# Reading a minibinder's interface with ribosome-recycling factor

The surface covered by the binder is a patch of strands, loops and short helical stretches, where aromatic and small nonpolar side chains lie among polar and charged ones. It belongs to ribosome-recycling factor from Caulobacter vibrioides, a protein that helps take ribosomes apart after translation. Every structure and every effect on binding described here is predicted by computation, not measured.

Target sequence: MAAAEKPVLSRYRDRMDKAVSALKEEFGSLRTGRASASLLDQVMVEAYGSTTPLNAVASVSVPEPRQINVSVWDRGVVVSVEKAIRASGLGLNPVVEGQNLRIPIPPLTEERRRDLQKIAGKYAEQQKIAVRNVRRDANDDLKKAEKDGAIAEDERKKMETEVQKMTDDAIKRIDEALKTKEHEIMQV

Starting binder sequence: PSYEEFLQEMYRNVLPRLRGDAARRFERASARAAERIRASGGDEEEDEAIMREMVLEFLRLQREQ

Structure prediction before any mutation:
């Protein structure tokens, strides 16, 4: 006779947590076109007889959601920095103001915005389905454990209530992450 | 902005990227550069040379760490 085993609810919680983490990772990879200092991380500047990263010759900041400011420390490098940004393939058109370059980032088109919102909603729904599948597996395991004598009926009902609470919490976290992402998309 | 302001911007930007002895060396070089800029009396050619020296020093320290 196989030993009856009591399900460990923390393992189901871990699976639900992984679904939430997967959503956040998917959102992090979803490109919105928002201004960010990291947009210029790959820009290389010809300066001092060599190829040098932009951030080794200039300070990069984002004073407004759709504007990057590049403050070049050595005036002799400003033209090289402007050239590098224009040649970067990012579609950027810097405005040179002395040692500062102001880089406007065009807003998303309405079509692109709608596409991103639709994709974000799809990602969230996929992870909600994953969370609900974990709930189903947990409840099935609890019913089997009761049938096998590992837990009493009252304990099974209590544990099913705890599984539902974990499910509701995970769904709430998914909804909150989606809402945050939708706000980010609306701002660009 | 003045060259002292550009030096300060550079300092705040690059110091966190340097570790240990490299950071200490850059900090001392930055302090000396600030004194030289103040002493230059606004000579743009001298100040530009000082800034170039500081950028080159940063690049050297970054490579060596």
């Amino acid at each position: 006779m196989a030993a009856a085993e009591k399900p460990v609810l923390s393992r189901y919680r871990d699976r639900m947590d992984k679904a939430v983490s997967a959503l956040k990772e998917e959102f992090g990879s979803l490109r919105t076109g928002r201004a960010s200092a990291s947009l210029l991380d790959q820009v290389m500047v010809e300066a001092y007889g060599s190829t040098t990263p932009l951030n080794a010759v200039a300070s990069v900041s984002v004073p407004e959601p759709r504007q990057i400011n590049v403050s070049v420390w050595d005036r002799g490098v400003v033209v090289s920095v402007e050239k590098a940004i224009r040649a970067s393939g990012l579609g950027l058109n810097p405005v040179v103001e002395g040692q500062n370059l102001r880089i406007p980032i065009p807003p998303l088109t309405e079509e692109r915005r709608r596409d991103l919102q639709k994709i974000a909603g799809k990602y969230a729904e996929q992870q909600k389905i994953a969370v609900r599948n974990v709930r189903r597996d947990a409840n099935d395991d609890l019913k089997k454990a009761e049938k096998d004598g590992a837990i009493a009926e009252d304990e099974r009902k209590k544990m099913e209530t705890e599984v539902q609470k974990m499910t509701d919490d995970a769904i709430k976290r998914i909804d909150e992450a989606l809402k945050t992402k939708e706000h980010e998309i609306m701002q660009v | 902005p003045s060259y002292e302001e550009f030096l300060q911007e550079m300092y705040r930007n690059v110091l966190p990227r340097l570790r240990g002895d490299a950071a200490r060396r850059f900090e001392r070089a930055s302090a000396r550069a600030a004194e030289r800029i103040r002493a230059s009396g606004g000579d743009e050619e001298e100040d530009e040379a000082i800034m170039r020296e500081m950028v080159l020093e940063f690049l050297r320290l970054q490579r060596e760490q």

The 65-residue binder meets the target with its first and third helices, both of which touch the target's Trp73. Every swap is made in the binder, and each candidate is built from, and compared with, the best design so far.

## 1. Positions 10 and 55

What happens on changing methionine 10 to leucine and valine 55 to alanine?

The pair is predicted to be harmless, but no improvement. In helix 1, leucine keeps methionine's contact with the target's Trp73 and adds Ala56. In helix 3, the smaller alanine loses Trp73 but still touches the target's Tyr48. The binder shifts, bringing its Phe6 and Glu9 onto Trp73, which may compensate. The starting design stays.

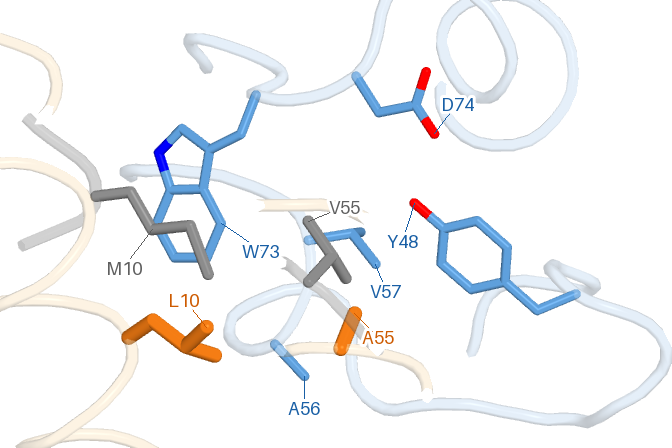
Valine 55 to alanine and methionine 10 to leucine near the target's Tyr48, Ala56 and Trp73, with old side chains gray, new ones orange and target residues blue. Here and below, any dashes link polar atoms that lie close in one sampled model; a bond that most other predictions lack is treated as absent in the text.

## 2. Positions 9 and 48

What about glutamate 9 to histidine with glutamate 48 to valine?

These swaps are expected to enhance affinity. In helix 1, Glu9 hydrogen-bonds to the target's Ser71, whereas histidine lies against its Ser59 and bonds to the Ala58 backbone. In helix 3, valine gives up a salt bridge with the target's Arg75 and rests against Asp74. The binder resettles, bringing its Tyr3 onto the target's Trp73. Shedding negative charge near Asp74 may help, though neither swap is tested alone. This becomes the best design so far.

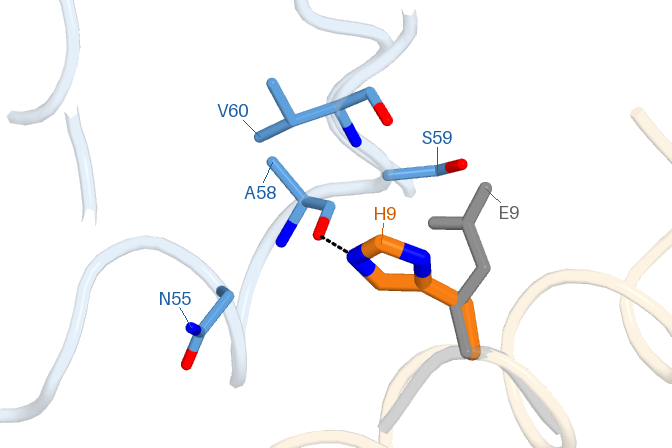
Glutamate 9 to histidine near the target's Ala58 and Ser59, with the old binder laid onto the new pose.

## 3. Positions 52 and 55

How does helix 3 respond to arginine 52 to tyrosine and valine 55 to phenylalanine?

Binding is predicted to weaken sharply. The binder's Arg52 lies against the target's Tyr48, while the new tyrosine meets Trp73 instead. Phenylalanine keeps valine's partners on the target, Tyr48 and Trp73, and adds Ala56 and Val57. These contacts do not explain the loss, although the rings may crowd the site. Both swaps are dropped.

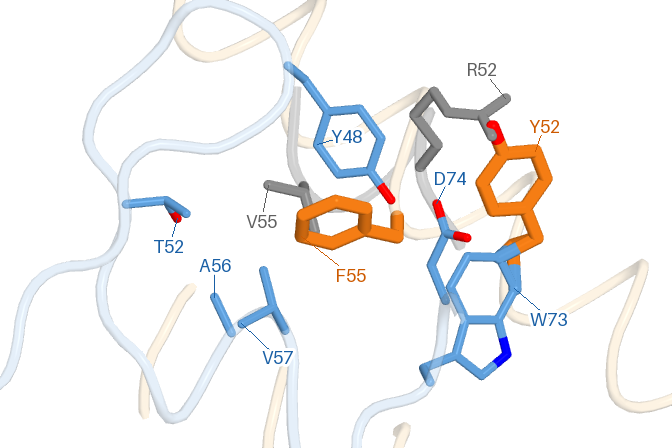
Valine 55 to phenylalanine and arginine 52 to tyrosine near the target's Tyr48, Val57 and Trp73.

## 4. Positions 3 and 51

What follows from tyrosine 3 to glutamine and methionine 51 to glutamine?

A large reduction in affinity is expected. Tyr3 in helix 1 lies against the target's Trp73 and hydrogen-bonds to its backbone, but glutamine finds no lasting partner. Met51 in helix 3 also presses on Trp73, which its replacement only grazes, and the binder's Met10 loses the ring too. Polar amides probably cover this broad aromatic surface poorly. The candidate is set aside.

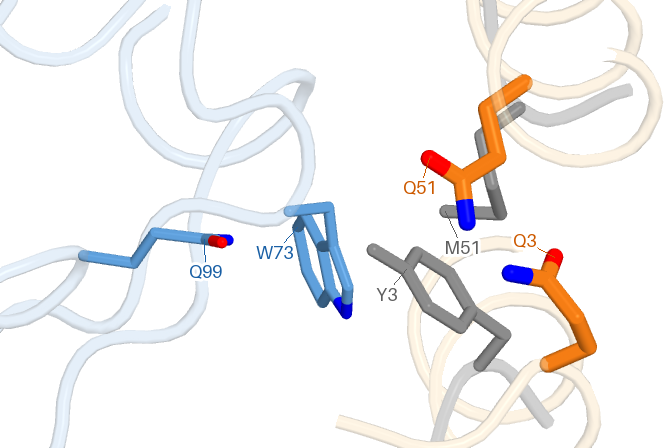
Tyrosine 3 to glutamine and methionine 51 to glutamine near the target's Trp73 and Gln99.

## 5. Positions 6 and 13

What is the effect of phenylalanine 6 to histidine and asparagine 13 to glutamine, both in helix 1?

Together they are predicted to strengthen binding. Histidine keeps phenylalanine's contacts with the target's Ser71 and Trp73, and turns a simple touch on its Ser59 into a hydrogen bond. Glutamine, a carbon longer than asparagine, still lies against the target's Asn55 and now hydrogen-bonds to it. Adding polar bonds while preserving packing plausibly explains the gain. Both swaps are carried forward in the best design so far.

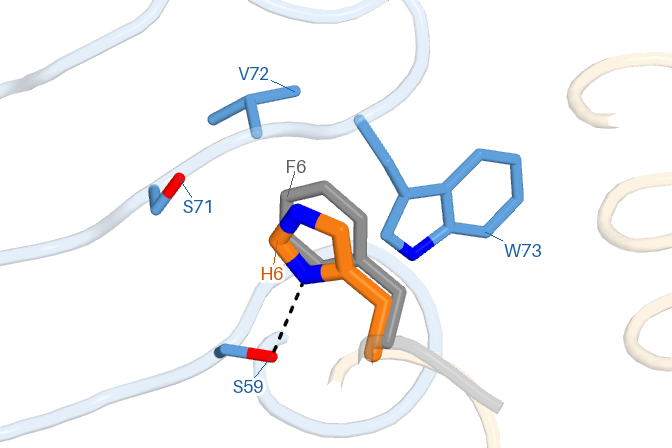
Phenylalanine 6 to histidine near the target's Ser59, Ser71 and Trp73.

## 6. Positions 51 and 58

How does a candidate with methionine 51 to glutamate and phenylalanine 58 to methionine fare?

It is predicted to bind far more weakly. Before the swaps, these helix 3 residues cover the target's Trp73 and Pro53, respectively. Afterwards the binder cannot be placed reliably, so its new contacts are unknown. A charge against the tryptophan ring is a plausible cause, but losing the phenylalanine may matter too. Neither swap is kept.

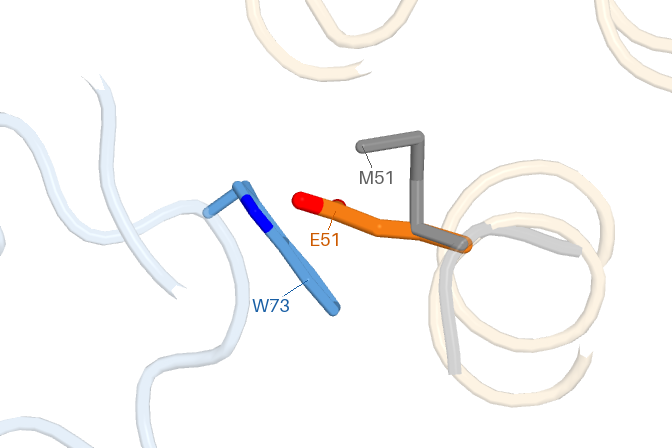
Methionine 51 to glutamate near the target's Trp73, with the candidate laid onto the earlier design's pose.

## 7. Positions 17 and 44

What comes of arginine 17 to aspartate and glutamate 44 to valine?

The pair is predicted to be very harmful. Arg17 in helix 1 hydrogen-bonds to the backbone of the target's Asp41 and touches Pro53, while Glu44 in helix 3 forms a salt bridge with the target's Arg75. Neither replacement holds a contact. The lost bridge, or an acid placed near Asp41, could be responsible. The best design so far stands.

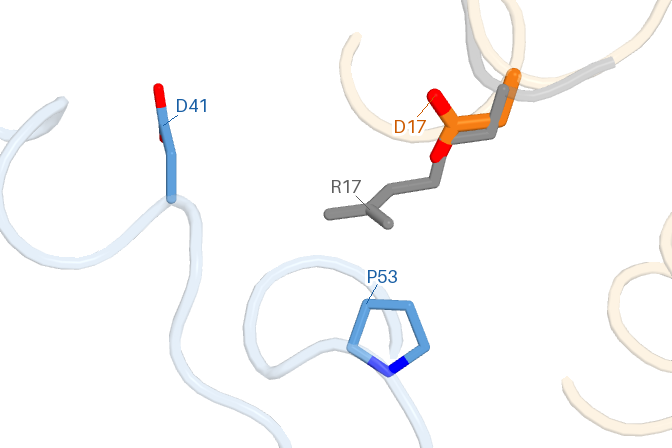
Arginine 17 to aspartate near the target's Asp41 and Pro53.

## 8. Positions 5 and 51

Where do glutamate 5 to serine and methionine 51 to tryptophan lead?

They are expected to reduce affinity greatly, and the model finds no dependable binding position. Glu5 in helix 1 only brushes the target's Ser59, so suspicion falls more on Met51 and its contact with the target's Trp73. A rigid double ring may not fit where flexible methionine does. The candidate is discarded.

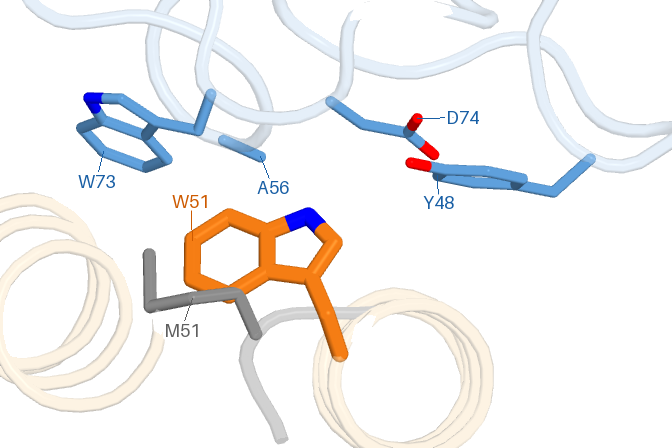
Methionine 51 to tryptophan near the target's Tyr48, Trp73 and Asp74.

## 9. Positions 55 and 59

What do valine 55 to tryptophan and leucine 59 to serine do in helix 3?

They are predicted to weaken binding severely. Valine nestles among the target's Tyr48, Ala56, Val57 and Trp73, and leucine touches its Thr52. With the swaps, the binder's placement becomes too uncertain to read contacts from. Tryptophan may overfill the hollow, while serine offers little nonpolar surface. Both are left behind.

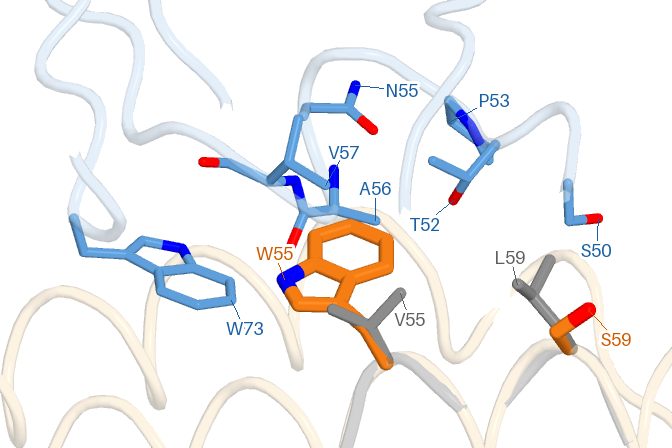
Valine 55 to tryptophan and leucine 59 to serine near the target's Thr52, Val57 and Trp73, with the candidate laid onto the earlier design's pose.

## 10. Positions 48 and 59

How about valine 48 to tyrosine with leucine 59 to tyrosine?

Expected affinity falls steeply. At binder position 48, valine merely touches the target's Asp74, whereas tyrosine hydrogen-bonds to it and to the Arg75 backbone. At position 59, tyrosine keeps leucine's contact with the target's Thr52 and bonds to that residue and the Ala56 backbone. However, the binder shifts, and its Pro1 and Tyr3 leave the target's Ser71 and Trp73. The new bonds may come at the expense of the overall fit. Neither swap stays.

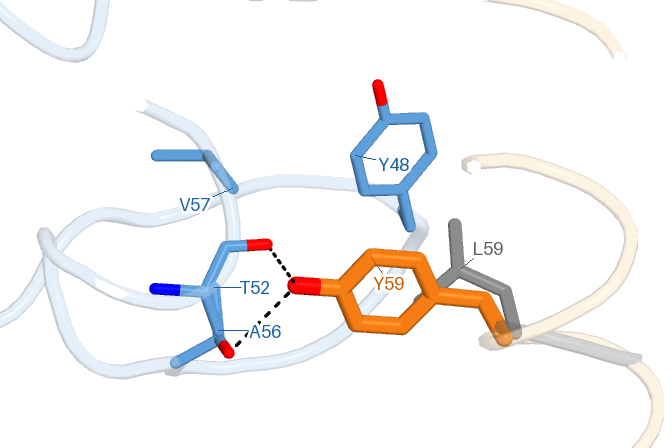
Leucine 59 to tyrosine near the target's Tyr48, Thr52 and Ala56, with the old binder laid onto the new pose.

## 11. Positions 13 and 52

What results from glutamine 13 to threonine and arginine 52 to methionine?

Predicted binding is essentially unchanged. Threonine still touches the target's Asn55 but lacks glutamine's hydrogen bond, while the binder's His9 gains one to the target's Ala58 backbone. Methionine lies against the target's Tyr48 as arginine does, suggesting that a long flexible chain matters more there than charge. The best design so far is retained.

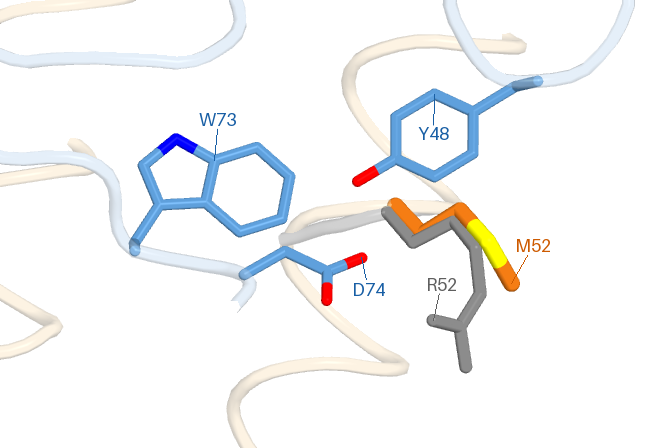
Arginine 52 to methionine near the target's Tyr48, Trp73 and Asp74.

## 12. Positions 5 and 48

How do glutamate 5 to lysine and valine 48 to serine affect the design?

This combination is predicted to be strongly harmful. Lysine has no steady partner, though glutamate hardly touches the target's Ser59 to begin with. Valine sits against the target's Asp74, whereas serine only skims Asp74 and Trp73. Lost packing is a likely contributor, but the charge reversal cannot be excluded. The swaps are not kept.

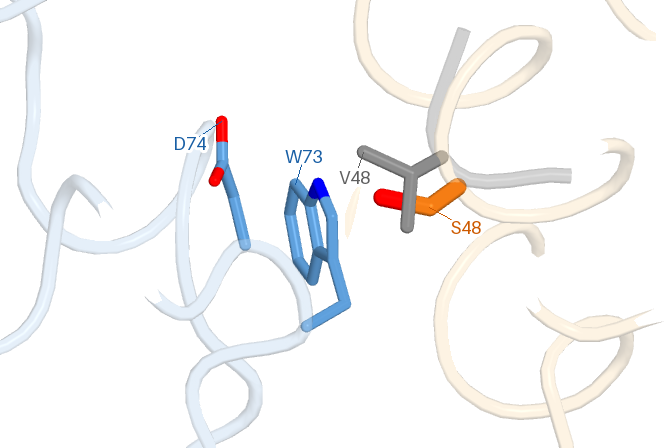
Valine 48 to serine near the target's Trp73 and Asp74.

## 13. Positions 9 and 55

What changes with histidine 9 to tyrosine and valine 55 to isoleucine?

Affinity is expected to stay about level. Like histidine, tyrosine touches the target's Ser59 and hydrogen-bonds to the Val60 backbone, and it also reaches the target's Asn55 and Ala58. Isoleucine keeps valine's partners and adds the target's Thr52, which the binder's Leu59 leaves for Ser50. Modest growth seems to be tolerated without reward, so the best design so far remains.

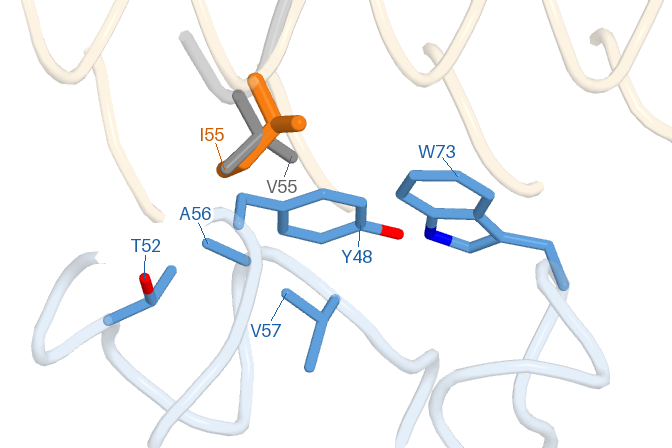
Valine 55 to isoleucine near the target's Tyr48, Thr52, Ala56, Val57 and Trp73.

## 14. Positions 6 and 13

What happens with histidine 6 to lysine and glutamine 13 to asparagine?

Binding is predicted to become much weaker. Lysine still touches the target's Trp73 but loses histidine's Ser59 hydrogen bond and Ser71 contact, and the binder's His9 also comes away from the target. Asparagine bonds to the backbone of the target's Asn55, where glutamine reaches the side chain. Since earlier designs accommodate asparagine, losing the ring at position 6 is the likelier cause. The candidate is dropped.

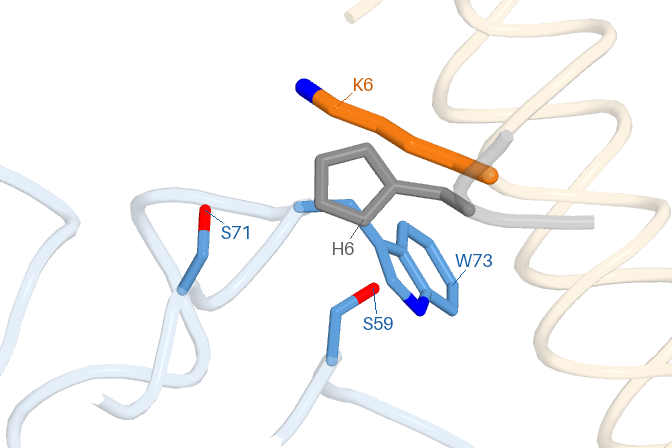
Histidine 6 to lysine near the target's Ser59, Ser71 and Trp73.

## 15. Positions 9 and 17

How does helix 1 take histidine 9 to phenylalanine and arginine 17 to isoleucine?

The swaps are predicted to be harmless, without a gain. Phenylalanine cannot make histidine's hydrogen bond to the target's Val60 backbone, but spreads over its Asn55, Ala58, Ser59 and Val60. Isoleucine loses arginine's contacts with the target's Asp41 and Pro53. Arg17 therefore looks dispensable, which points to the added acid or the lost salt bridge in candidate 7. Neither swap is adopted.

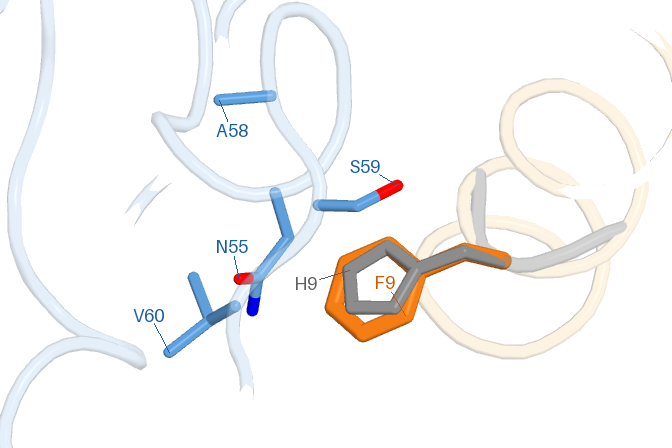
Histidine 9 to phenylalanine near the target's Asn55, Ala58, Ser59 and Val60.

## 16. Positions 5 and 13

What follows from glutamate 5 to aspartate and glutamine 13 to arginine?

The predicted effect on binding is neutral. Aspartate, like glutamate, only grazes the target's Ser59. Arginine stays against the target's Asn55 but trades glutamine's hydrogen bond for a salt bridge with the target's Asp41, apparently an even exchange. The best design so far is unchanged.

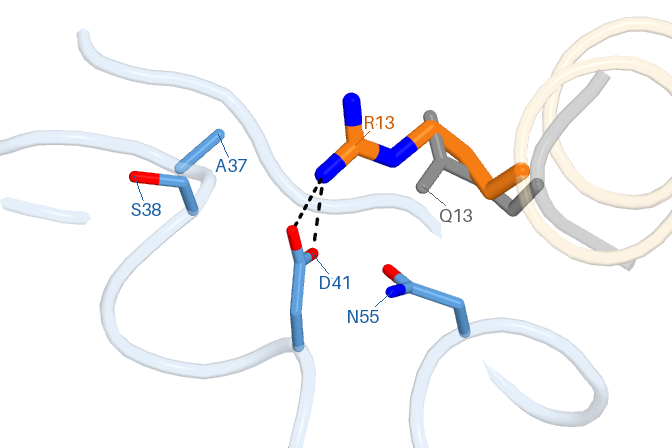
Glutamine 13 to arginine near the target's Asp41 and Asn55.

## The resulting design and the target's preferences

The overall best is candidate 5, which carries phenylalanine 6 to histidine, glutamate 9 to histidine, asparagine 13 to glutamine and glutamate 48 to valine. It is predicted to bind far more strongly than the starting design, with a confidently modelled interface.

Final binder sequence: PSYEEHLQHMYRQVLPRLRGDAARRFERASARAAERIRASGGDEEEDVAIMREMVLEFLRLQREQ

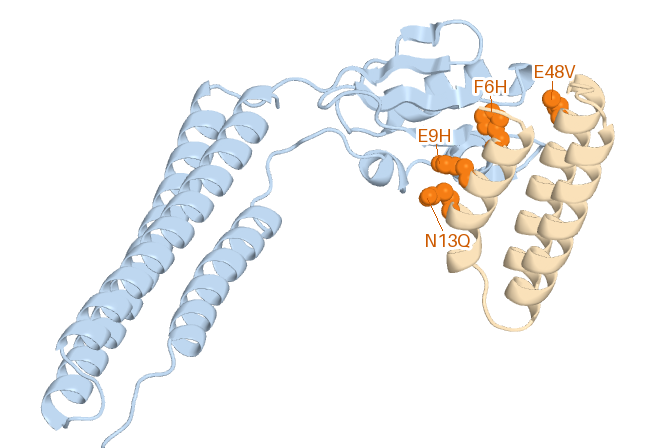
The whole final complex, with the target pale blue, the binder pale orange and side chains that differ from the start as orange spheres.

Because swaps come in pairs, preferences at single positions are inferences. The predictions favor surrounding the target's Trp73 with the binder's Tyr3, His6, Met10, Met51 and Val55. Every candidate that replaces Met51, whether with an amide, an acid or a large ring, fares badly. Binder position 55 suits a small or medium aliphatic side chain.

Along the target's Ser59 strand, the predictions favor rings: histidine at binder position 6, and histidine, tyrosine or phenylalanine at 9. Position 13 accepts glutamine, threonine or arginine against the target's Asn55. In helix 3, they favor Glu44 opposite the target's Arg75, compact Val48 beside its Asp74, a flexible chain at position 52 on its Tyr48, and Phe58 and Leu59 over its Pro53 and Thr52.

They argue against new aromatic bulk in helix 3, serine in place of its packing residues, lysine at position 6 and probably an acid at 17. Extra contacts alone do not ensure better predicted binding, especially when they come with less cover on the target's Trp73.